The site on this target, a dinitrogenase iron-molybdenum cofactor biosynthesis domain-containing protein from Eubacteriales, posed a problem of mixed chemistry. Hydrophobic side chains from a helix and nearby strands lay among acidic residues and glycine-containing loops. An antibody Fv had to cover the greasy surface while providing for the charges and backbone groups around it. All structures and changes in binding described here were computed, and none was measured.

Target sequence: MKIAIPYADGLVFQHFNEASLFKIYTVDDFDILSSGLVTISQGTPAQTAESLREQGVNVVICGNIGVASLLNLQDAKIQVMGGAYGEADAQVESFLNGQLHFETKESRREQKDGESNGNVSACGSTQCF

Starting Fv: VH: QVQLQHSGGGLEQPGGSLRISCAASGFTIESLMDSWVRQAPGKGLQWVSTIHIILEKTHYADSVRGRFTVSRDTSKNMVYLQMNSLRVEDTALYYCVKRPYSDEFWGQGTLVTVSS VL: DIQMTQSPATLSVSPGETVTLSCRASQSVRHLLAWYRHKAGQAPMILVSGASNRQSGAPARFSGSGYGTEFTLTITSLQSEDFAVYYCLQENSFPWTFGQGTKVEVK

This is the structural model for those sequences.
């Protein structure tokens, strides 16, 4: 299974719609086997979702994500875990080990850009943010 | 606040079987992990089992491994605990725990009594 | 299996007091430690996850700290609903294990 996180300097990059750098983790049975950085050319939400699908990505962990991007990832059979903040490695650990929270309230309350219209700022499911 | 609705439970004899279940009421919650936690009379909390929805992996406490099976119905967002070869020490209030990525919800529990 | 040992077993205190509860792991659980309050007749309520992250719905008077094998929960200005049993839970390794609980009761 592969998990992708929009990535900047160790952190979850908050604006999924603007992300071009992703950290992709290969995981098995609650363990991280490997990870690496992948650059995905910016494009439409559909092009981004297809690029992640072609990388073999099954799950995206992200902060803020627009409705169009969310729907295209779902159409590509990629599950989305929104509302993540802080260190990318820690968010994957939380996903694997049932850790519930790493984010701060301040980080989650800010509206980001206009592409985040209709976004849920925090969510504990694969279909919300 | 979201409430989890338990089903099943009741009285069974040693060696018998019982199936308990849990679902969210009111709206759909997509869990990352579903767990069962129990409390025997006069005792503390004991973790029983966990299923990771995305990894499709299960884990069990040693005292129930081989006898209990955790599973889920994704279409109904339900989690089940199949309890076989019941023992008197399995008598407890069984809580389901659903964990969306950044949250945690508990049911009120269902009582399982194992006695002859 | 990782054993979790809570201390004290019972704590008798008055409302308004500040208390500190302890949880010790038999081996490192890193930061993967949660605290719960369990009032009789109710489901347990998560207070803290990841050793120090106060959960949504948990009152601001609760704070957690620790890493590795030693963890604390501090409750400032105890309220009537805080007289309950408190559990720590390690989530570092399966099987997940609770401590035996600390009962906080009115003096």
């Amino acid at each position: 299974m592969k998990i992708a996180i929009p990535y900047a300097d160790g952190l979850v990059f908050q604006h999924f719609n603007e992300a071009s750098l992703f950290k992709i983790y290969t995981v098995d049975d609650f363990d991280i086997l490997s990870s690496g950085l992948v650059t995905i050319s910016q494009g439409t939400p559909a092009q981004t979702a297809e690029s992640l699908r072609e990388q073999g990505v099954n799950v995206v962990i992200c902060g803020n994500i627009g409705v169009a991007s969310l729907l295209n990832l779902q159409d590509a059979k990629i599950q989305v875990m929104g509302g993540a903040y802080g260190e990318a490695d820690a968010q994957v650990e939380s996903f694997l080990n049932g850790q519930l929270h790493f984010e701060t309230k301040e980080s989650r309350r800010e509206q980001k850009d206009g592409e985040s219209n209709g976004n849920v700022s925090a969510c504990g499911s694969t279909q919300c943010f | 606040q979201v409430q989890l609705q338990h089903s099943g439970g009741g009285l069974e004899q040693p060696g018998g079987s019982l199936r308990i279940s849990c679902a969210a009421s009111g709206f759909t919650i997509e869990s990352l992990m579903d767990s069962w936690v129990r409390q025997a009379p006069g005792k503390g909390l004991q973790w029983v089992s966990t299923i990771h929805i995305i990894l499709e992996k299960t884990h069990y406490a040693d005292s129930v491994r081989g006898r209990f099976t955790v599973s889920r119905d994704t279409s109904k967002n339900m989690v089940y605990l199949q309890m076989n070869s019941l023992r008197v020490e399995d008598t407890a209030l069984y809580y389901c725990v659903k964990r969306p990525y950044s949250d945690e919800f508990w049911g009120q529990g269902t009582l399982v009594t194992v006695s002859s | 299996d990782i054993q979790m040992t809570q201390s004290p077993a019972t704590l008798s205190v008055s409302p308004g007091e500040t208390v500190t509860l302890s949880c010790r792991a038999s081996q490192s659980v890193r930061h993967l430690l949660a605290w719960y309050r369990h009032k009789a007749g109710q489901a347990p309520m998560i207070l803290v996850s990841g050793a120090s992250n106060r959960q949504s719905g948990a009152p601001a008077r609760f704070s957690g700290s620790g890493y590795g094998t030693e963890f604390t929960l501090t409750i400032t200005s105890l309220q009537s609903e805080d007289f309950a049993v408190y559990y720590c839970l390690q989530e570092n390794s399966f099987p997940w294990t609770f401590g035996q609980g600390t009962k906080v009761e009115v003096k």

Antibody residues carry the prefix H: for the heavy chain or L: for the light chain, and target residues carry none. Numbering runs sequentially along each chain rather than following an antibody scheme. Each step was made on the baseline, the best design up to that point.

## Step 1: L:L32K

L:L32, in CDR-L1, rested against Q99 of the target before it was changed to lysine. Predicted affinity increased sharply, and the mutation entered the baseline.

The lysine formed a salt bridge with E93, a helix residue that L:R30 also engaged. Nearby, H:R99 moved its hydrogen bond from the backbone of G98 to that of N97 and picked up Q99, while H:Y101 lost its contact with A84 and a bond to the Q91 backbone. The gain probably came from placing a flexible, positive side chain within reach of a carboxylate that leucine could not pair with.

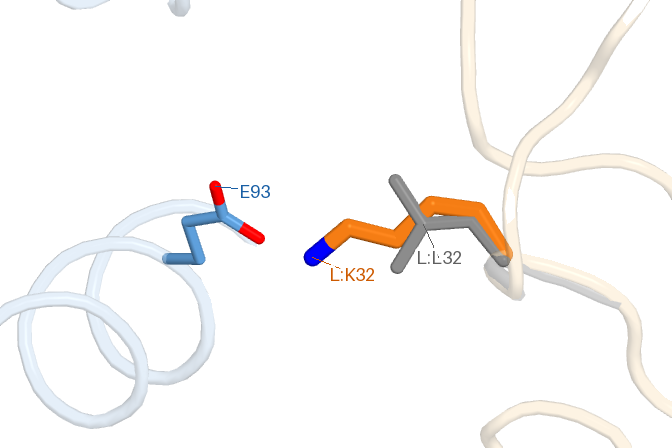
L:L32K is shown beside E93, with the old side chain in gray, the new one in orange and the target's residues in blue. Here and below, any dashes link polar atoms that lie close in one sampled model; a bond that most other predictions lack is treated as absent in the text.

## Step 2: H:L32R

In CDR-H1, H:L32 lay against M81 and G98, and it was replaced with arginine. This was predicted to impair binding severely, so the leucine stayed.

The variant could not be placed on the target with confidence. A methionine and a glycine offer no counter-charge, so the cost of burying a guanidinium group was a plausible cause.

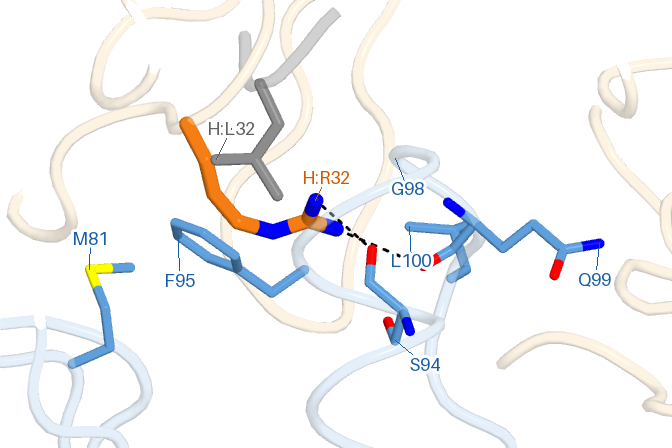
H:L32R is shown with M81, F95, G98 and L100.

## Step 3: L:F94L

L:F94, in CDR-L3, touched the loop residue F30 and was exchanged for leucine. The variant underperformed in silico and was dropped.

Leucine still reached F30, L:W96 joined it there, and H:K57 gained a salt bridge with D28. However, H:H52 lost F30, and H:L55 lost both F30 and L96. An aromatic ring may have suited F30 better than a smaller, branched side chain, and the new salt bridge evidently did not make up the difference.

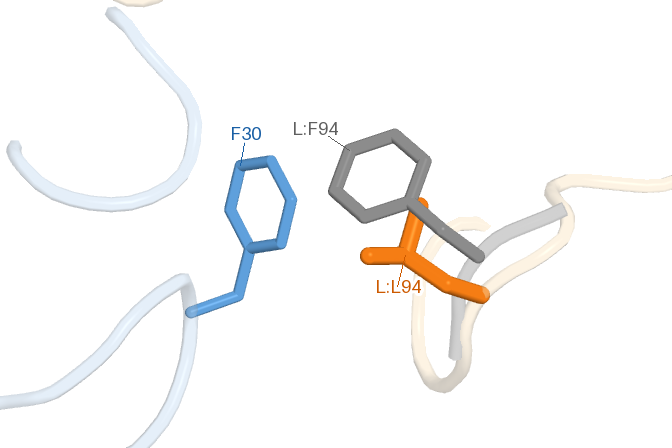
L:F94L is shown next to F30.

## Step 4: H:L55F

H:L55, in CDR-H2, sat in a hydrophobic cluster formed by M1, F30, F95 and L96. Its replacement by phenylalanine was predicted to weaken binding greatly, and the baseline was unchanged.

No reliable pose emerged. Since both side chains are hydrophobic, shape was the likelier difficulty: a rigid, flat ring may not have fitted the space that leucine filled.

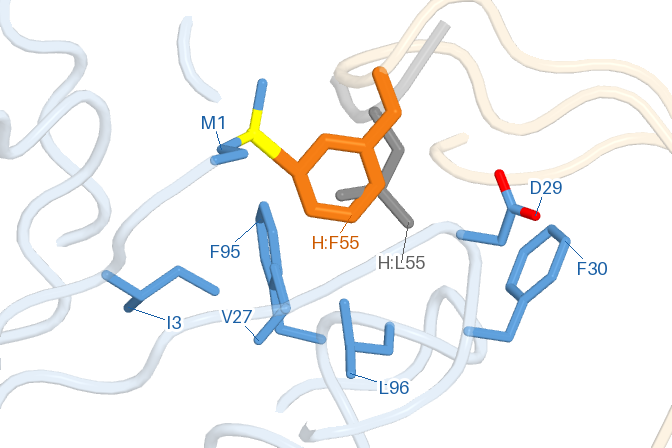
H:L55F is shown among M1, I3, F30, F95 and L96.

## Step 5: H:L55W and H:R99G

The same leucine, with its contacts to M1, F30, F95 and L96, became tryptophan. At the same time, glycine replaced H:R99 in CDR-H3, which had bonded to the N97 backbone and lain along G98 and Q99. Predicted affinity decreased steeply, and neither mutation was kept.

The binding mode was again uncertain. Tryptophan could have crowded the cluster, as phenylalanine seemed to, while glycine removed a hydrogen-bonding side chain and may have loosened the loop. Their effects could not be separated.

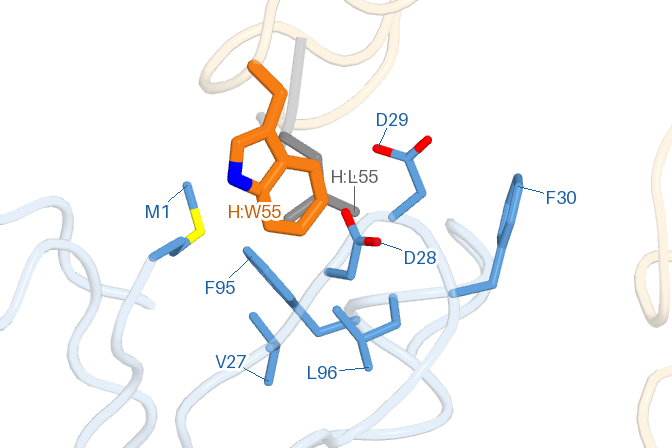
H:L55W is shown with M1, F30, F95 and L96.

## Step 6: H:I54Y

H:I54, also in CDR-H2, contacted Q79 and F95 and was mutated to tyrosine. The change was predicted to be very harmful and was discarded.

Tyrosine kept both partners and added M81, so the local contacts did not explain the result. Farther away, H:R99 lost Q99 and L:R30 lost its salt bridge with E93. The larger side chain may have nudged the whole Fv enough to strain these distant interactions.

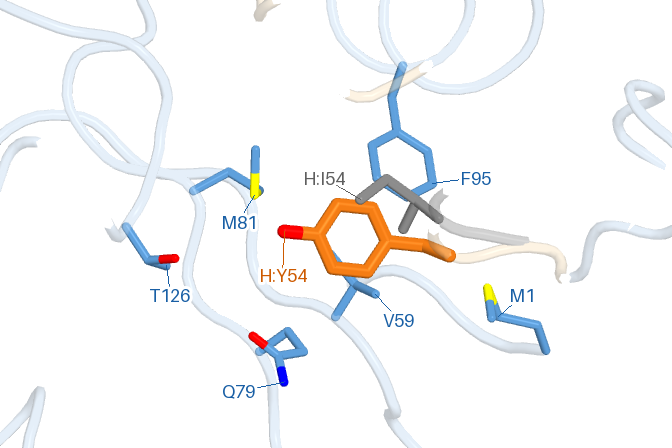
H:I54Y is shown with Q79, M81 and F95.

## Step 7: L:R30K and L:K32N

L:R30 and L:K32 each formed a salt bridge with E93. They were changed together to lysine and asparagine, respectively. The pair underperformed badly in silico, and both baseline residues were retained.

The prediction did not settle on a trustworthy complex. Asparagine is short and neutral and could not preserve a salt bridge, which fitted the lesson of step 1. Lysine at L:30 kept the charge but lacked arginine's broad bonding group, so it too may have contributed.

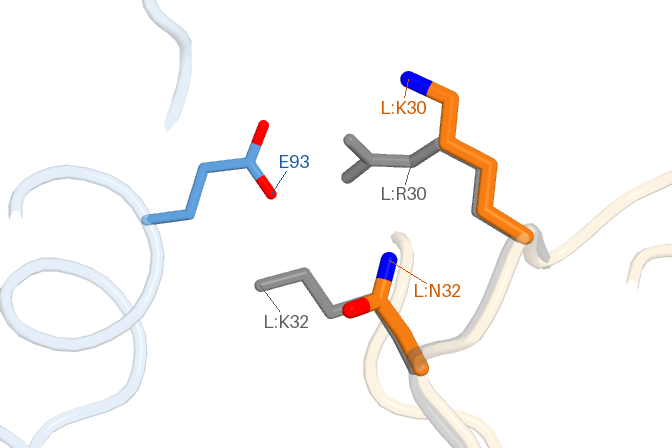
L:R30K and L:K32N are shown near E93.

## Step 8: H:K57L

H:K57, in CDR-H2, leaned on D29 and F30 without forming a salt bridge. Substituting leucine was predicted to weaken binding, and the lysine remained.

Leucine touched F30 but no longer D29. H:L55 also lost F30 and L96, and H:R99 lost Q99. The shorter, branched side chain probably covered this loop less fully and unsettled the neighboring packing.

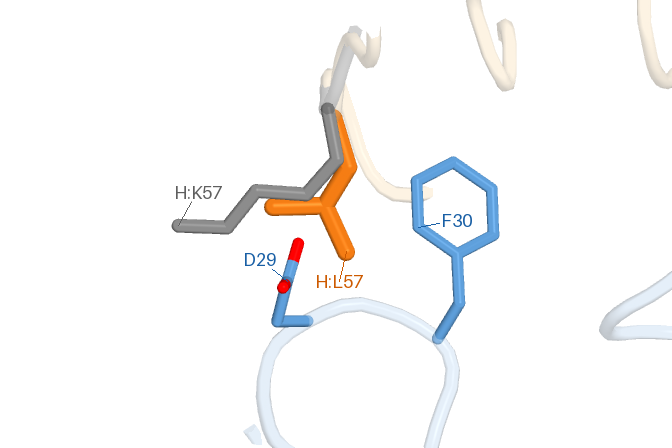
H:K57L is shown beside D29 and F30.

## Step 9: H:L32W

H:L32, still against M81 and G98, was this time changed to tryptophan. Predicted affinity decreased, though less than with arginine, and the mutation was not carried forward.

The indole kept G98 and reached F95 but gave up M81. A large hydrophobic group was apparently easier to accommodate here than a charge, yet this one may have been too bulky to sit against the methionine.

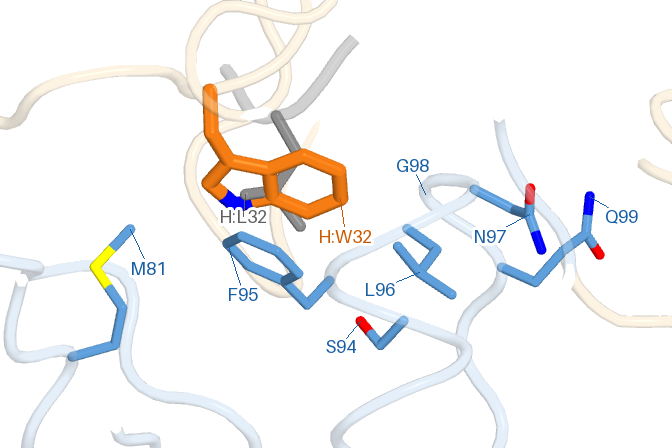
H:L32W is shown with M81, F95 and G98.

## Step 10: H:K57F

H:K57, the lysine lying on D29 and F30, was next replaced with phenylalanine. The variant outperformed the baseline by a wide margin in silico and took its place.

The ring contacted both D29 and F30, while H:M33, H:H52 and H:L55 withdrew from F30. Elsewhere, H:L32 gained Q99 and L100, and L:K32 added a hydrogen bond to the E93 backbone. Comparison with step 8 suggested that hydrophobicity alone was insufficient and that positive charge was unnecessary. A broad aromatic face probably covered both loop residues well and let the rest of the Fv settle more favorably.

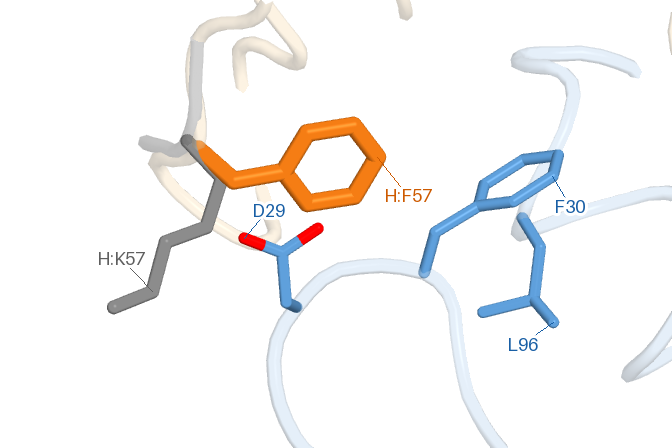
H:K57F is shown with D29, F30 and L96.

## Step 11: H:L32F and H:P100Y

H:L32, which now touched G98, Q99 and L100, became phenylalanine. H:P100, a CDR-H3 residue with no consistent target contact, became tyrosine. Together they were predicted to improve binding, and both joined the baseline.

H:F32 spanned M81, F95, G98 and L100, reaching the methionine that tryptophan had missed. H:Y100 met S125, and its neighbor H:Y101 gained G82. Phenylalanine may have been a good size for its hydrophobic surroundings, and replacing proline may have let CDR-H3 adjust, but neither mutation could be credited alone.

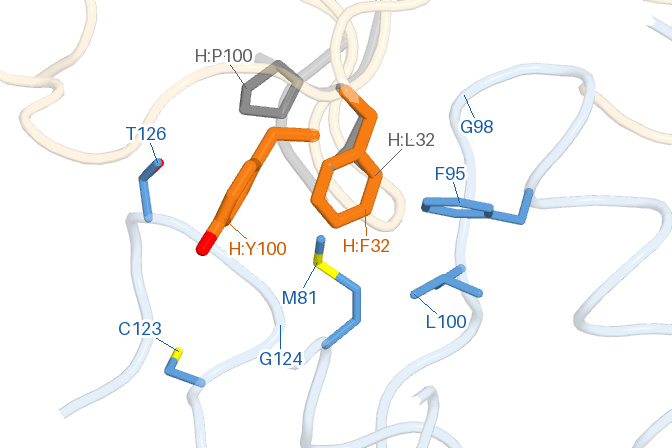
H:L32F and H:P100Y are shown with M81, F95, G98, L100 and G124.

## Step 12: H:F32L and H:R99Q

H:F32, which covered M81, F95, G98 and L100, was returned to leucine, and glutamine replaced H:R99, the partner of the N97 backbone. The combination was predicted to impair binding heavily and was set aside.

There was no dependable pose to inspect. Leucine had been workable at H:32 in earlier baselines, which cast suspicion on the shorter, uncharged glutamine. However, leucine had not been tested alone alongside H:Y100, so that reading remained tentative.

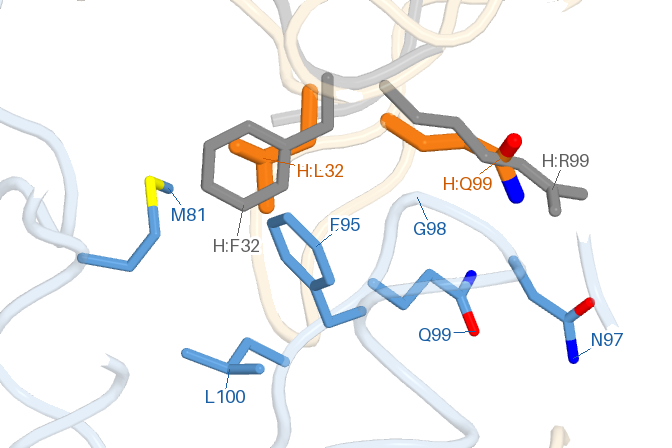
H:F32L and H:R99Q are shown with M81, F95, N97, G98 and L100.

## Step 13: H:F32N and H:Y101Q

H:F32, with the same contacts, was changed to asparagine, and H:Y101 to glutamine. This CDR-H3 tyrosine had packed against M81, G82, L100, F102 and G124, bonded to the G82 backbone, and paired its own backbone with that of L100. Predicted affinity fell a long way, and the baseline stood.

The Fv shifted on the target. Asparagine only grazed M81, G98 and F102, while glutamine held only F102, through packing and a backbone hydrogen bond. H:F57 lost F30, H:H52 lost L96 and H:Y100 lost S125, despite some new contacts by H:R99 and H:Y100. Exchanging both rings for polar amides probably left the surface around M81 poorly covered.

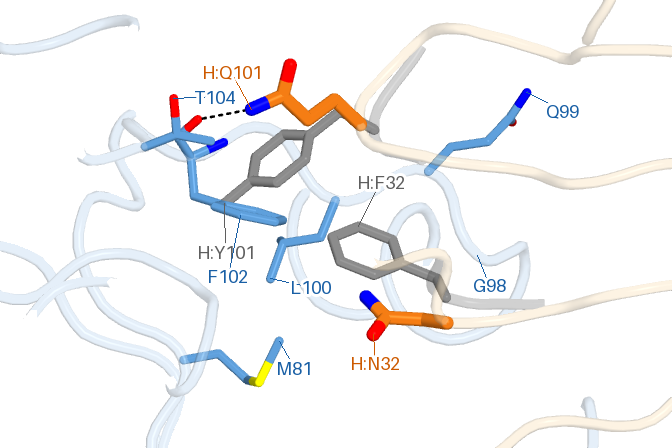
H:F32N and H:Y101Q are shown with M81, G98, L100 and F102.

## Step 14: H:L55A and H:Y101Q

H:L55, now nestled among M1, I3, F95 and L96, was shortened to alanine. H:Y101, with its contacts around G82 and L100, again became glutamine. These mutations were predicted to be strongly harmful as a pair, and neither was adopted.

The pose moved here too. Alanine retained only F95, and glutamine turned to H101 and F102 of the target. H:F57 lost F30, H:Y100 lost S125, and H:S102 lost its backbone pairing with L100. The shared pattern with step 13 pointed toward the missing tyrosine, although a cavity left by alanine could also have been costly.

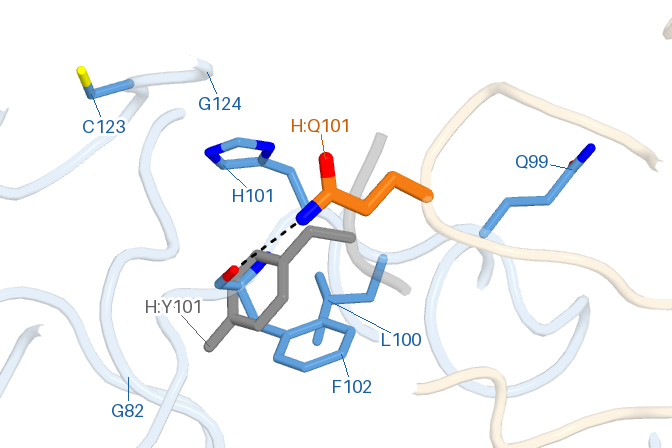
H:Y101Q is shown with G82, L100, H101, F102 and G124.

## Step 15: H:D103E

H:D103, in CDR-H3, had no lasting contact with the target and was lengthened to glutamate. The mutation was predicted to be harmless but brought no clear gain, so aspartate was kept.

Glutamate found no steady partner either. Preserving the charge at a position outside the contact surface probably changed little.

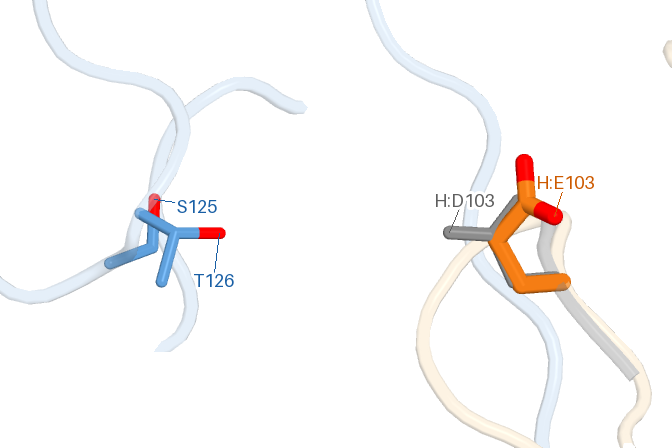
H:D103E is shown with S125 and T126.

## The final design

The best design was the baseline from step 11, carrying L:L32K, H:K57F, H:L32F and H:P100Y. It far outperformed the starting Fv in silico, and its interface was predicted with confidence.

Final Fv: VH: QVQLQHSGGGLEQPGGSLRISCAASGFTIESFMDSWVRQAPGKGLQWVSTIHIILEFTHYADSVRGRFTVSRDTSKNMVYLQMNSLRVEDTALYYCVKRYYSDEFWGQGTLVTVSS VL: DIQMTQSPATLSVSPGETVTLSCRASQSVRHKLAWYRHKAGQAPMILVSGASNRQSGAPARFSGSGYGTEFTLTITSLQSEDFAVYYCLQENSFPWTFGQGTKVEVK

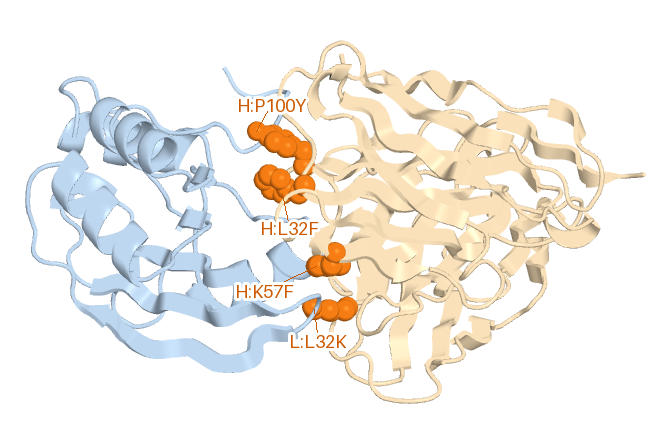
The whole final complex is shown with the target in pale blue, the binder in pale orange and the side chains that differ from the start as orange spheres.

## What the target wanted

The predictions favored closely fitted hydrophobic residues across the center of the site. H:I54 lay over Q79, M81 and F95, and H:L55 filled the space among M1, I3, F95 and L96, with aromatic replacements disfavored at both. Phenylalanine was preferred at H:57 and L:94, beside F30. The best design also had aromatic rings at H:32 and H:101 around M81 and L100, and at H:100 by S125, though the evidence for these came from paired mutations.

At the polar edge, the predictions favored long, positive side chains, most clearly L:K32, which joined L:R30 at E93. H:R99 bonded to the N97 backbone and seemed worth preserving, although it was never changed alone.

They argued against arginine or tryptophan at H:32 and leucine at H:57 or L:94. Less directly, they also disfavored polar amides in place of the central rings and alanine at H:55. Extra contacts did not ensure a predicted gain, and the better designs matched shape to each hydrophobic patch while placing positive charge where it could pair with E93.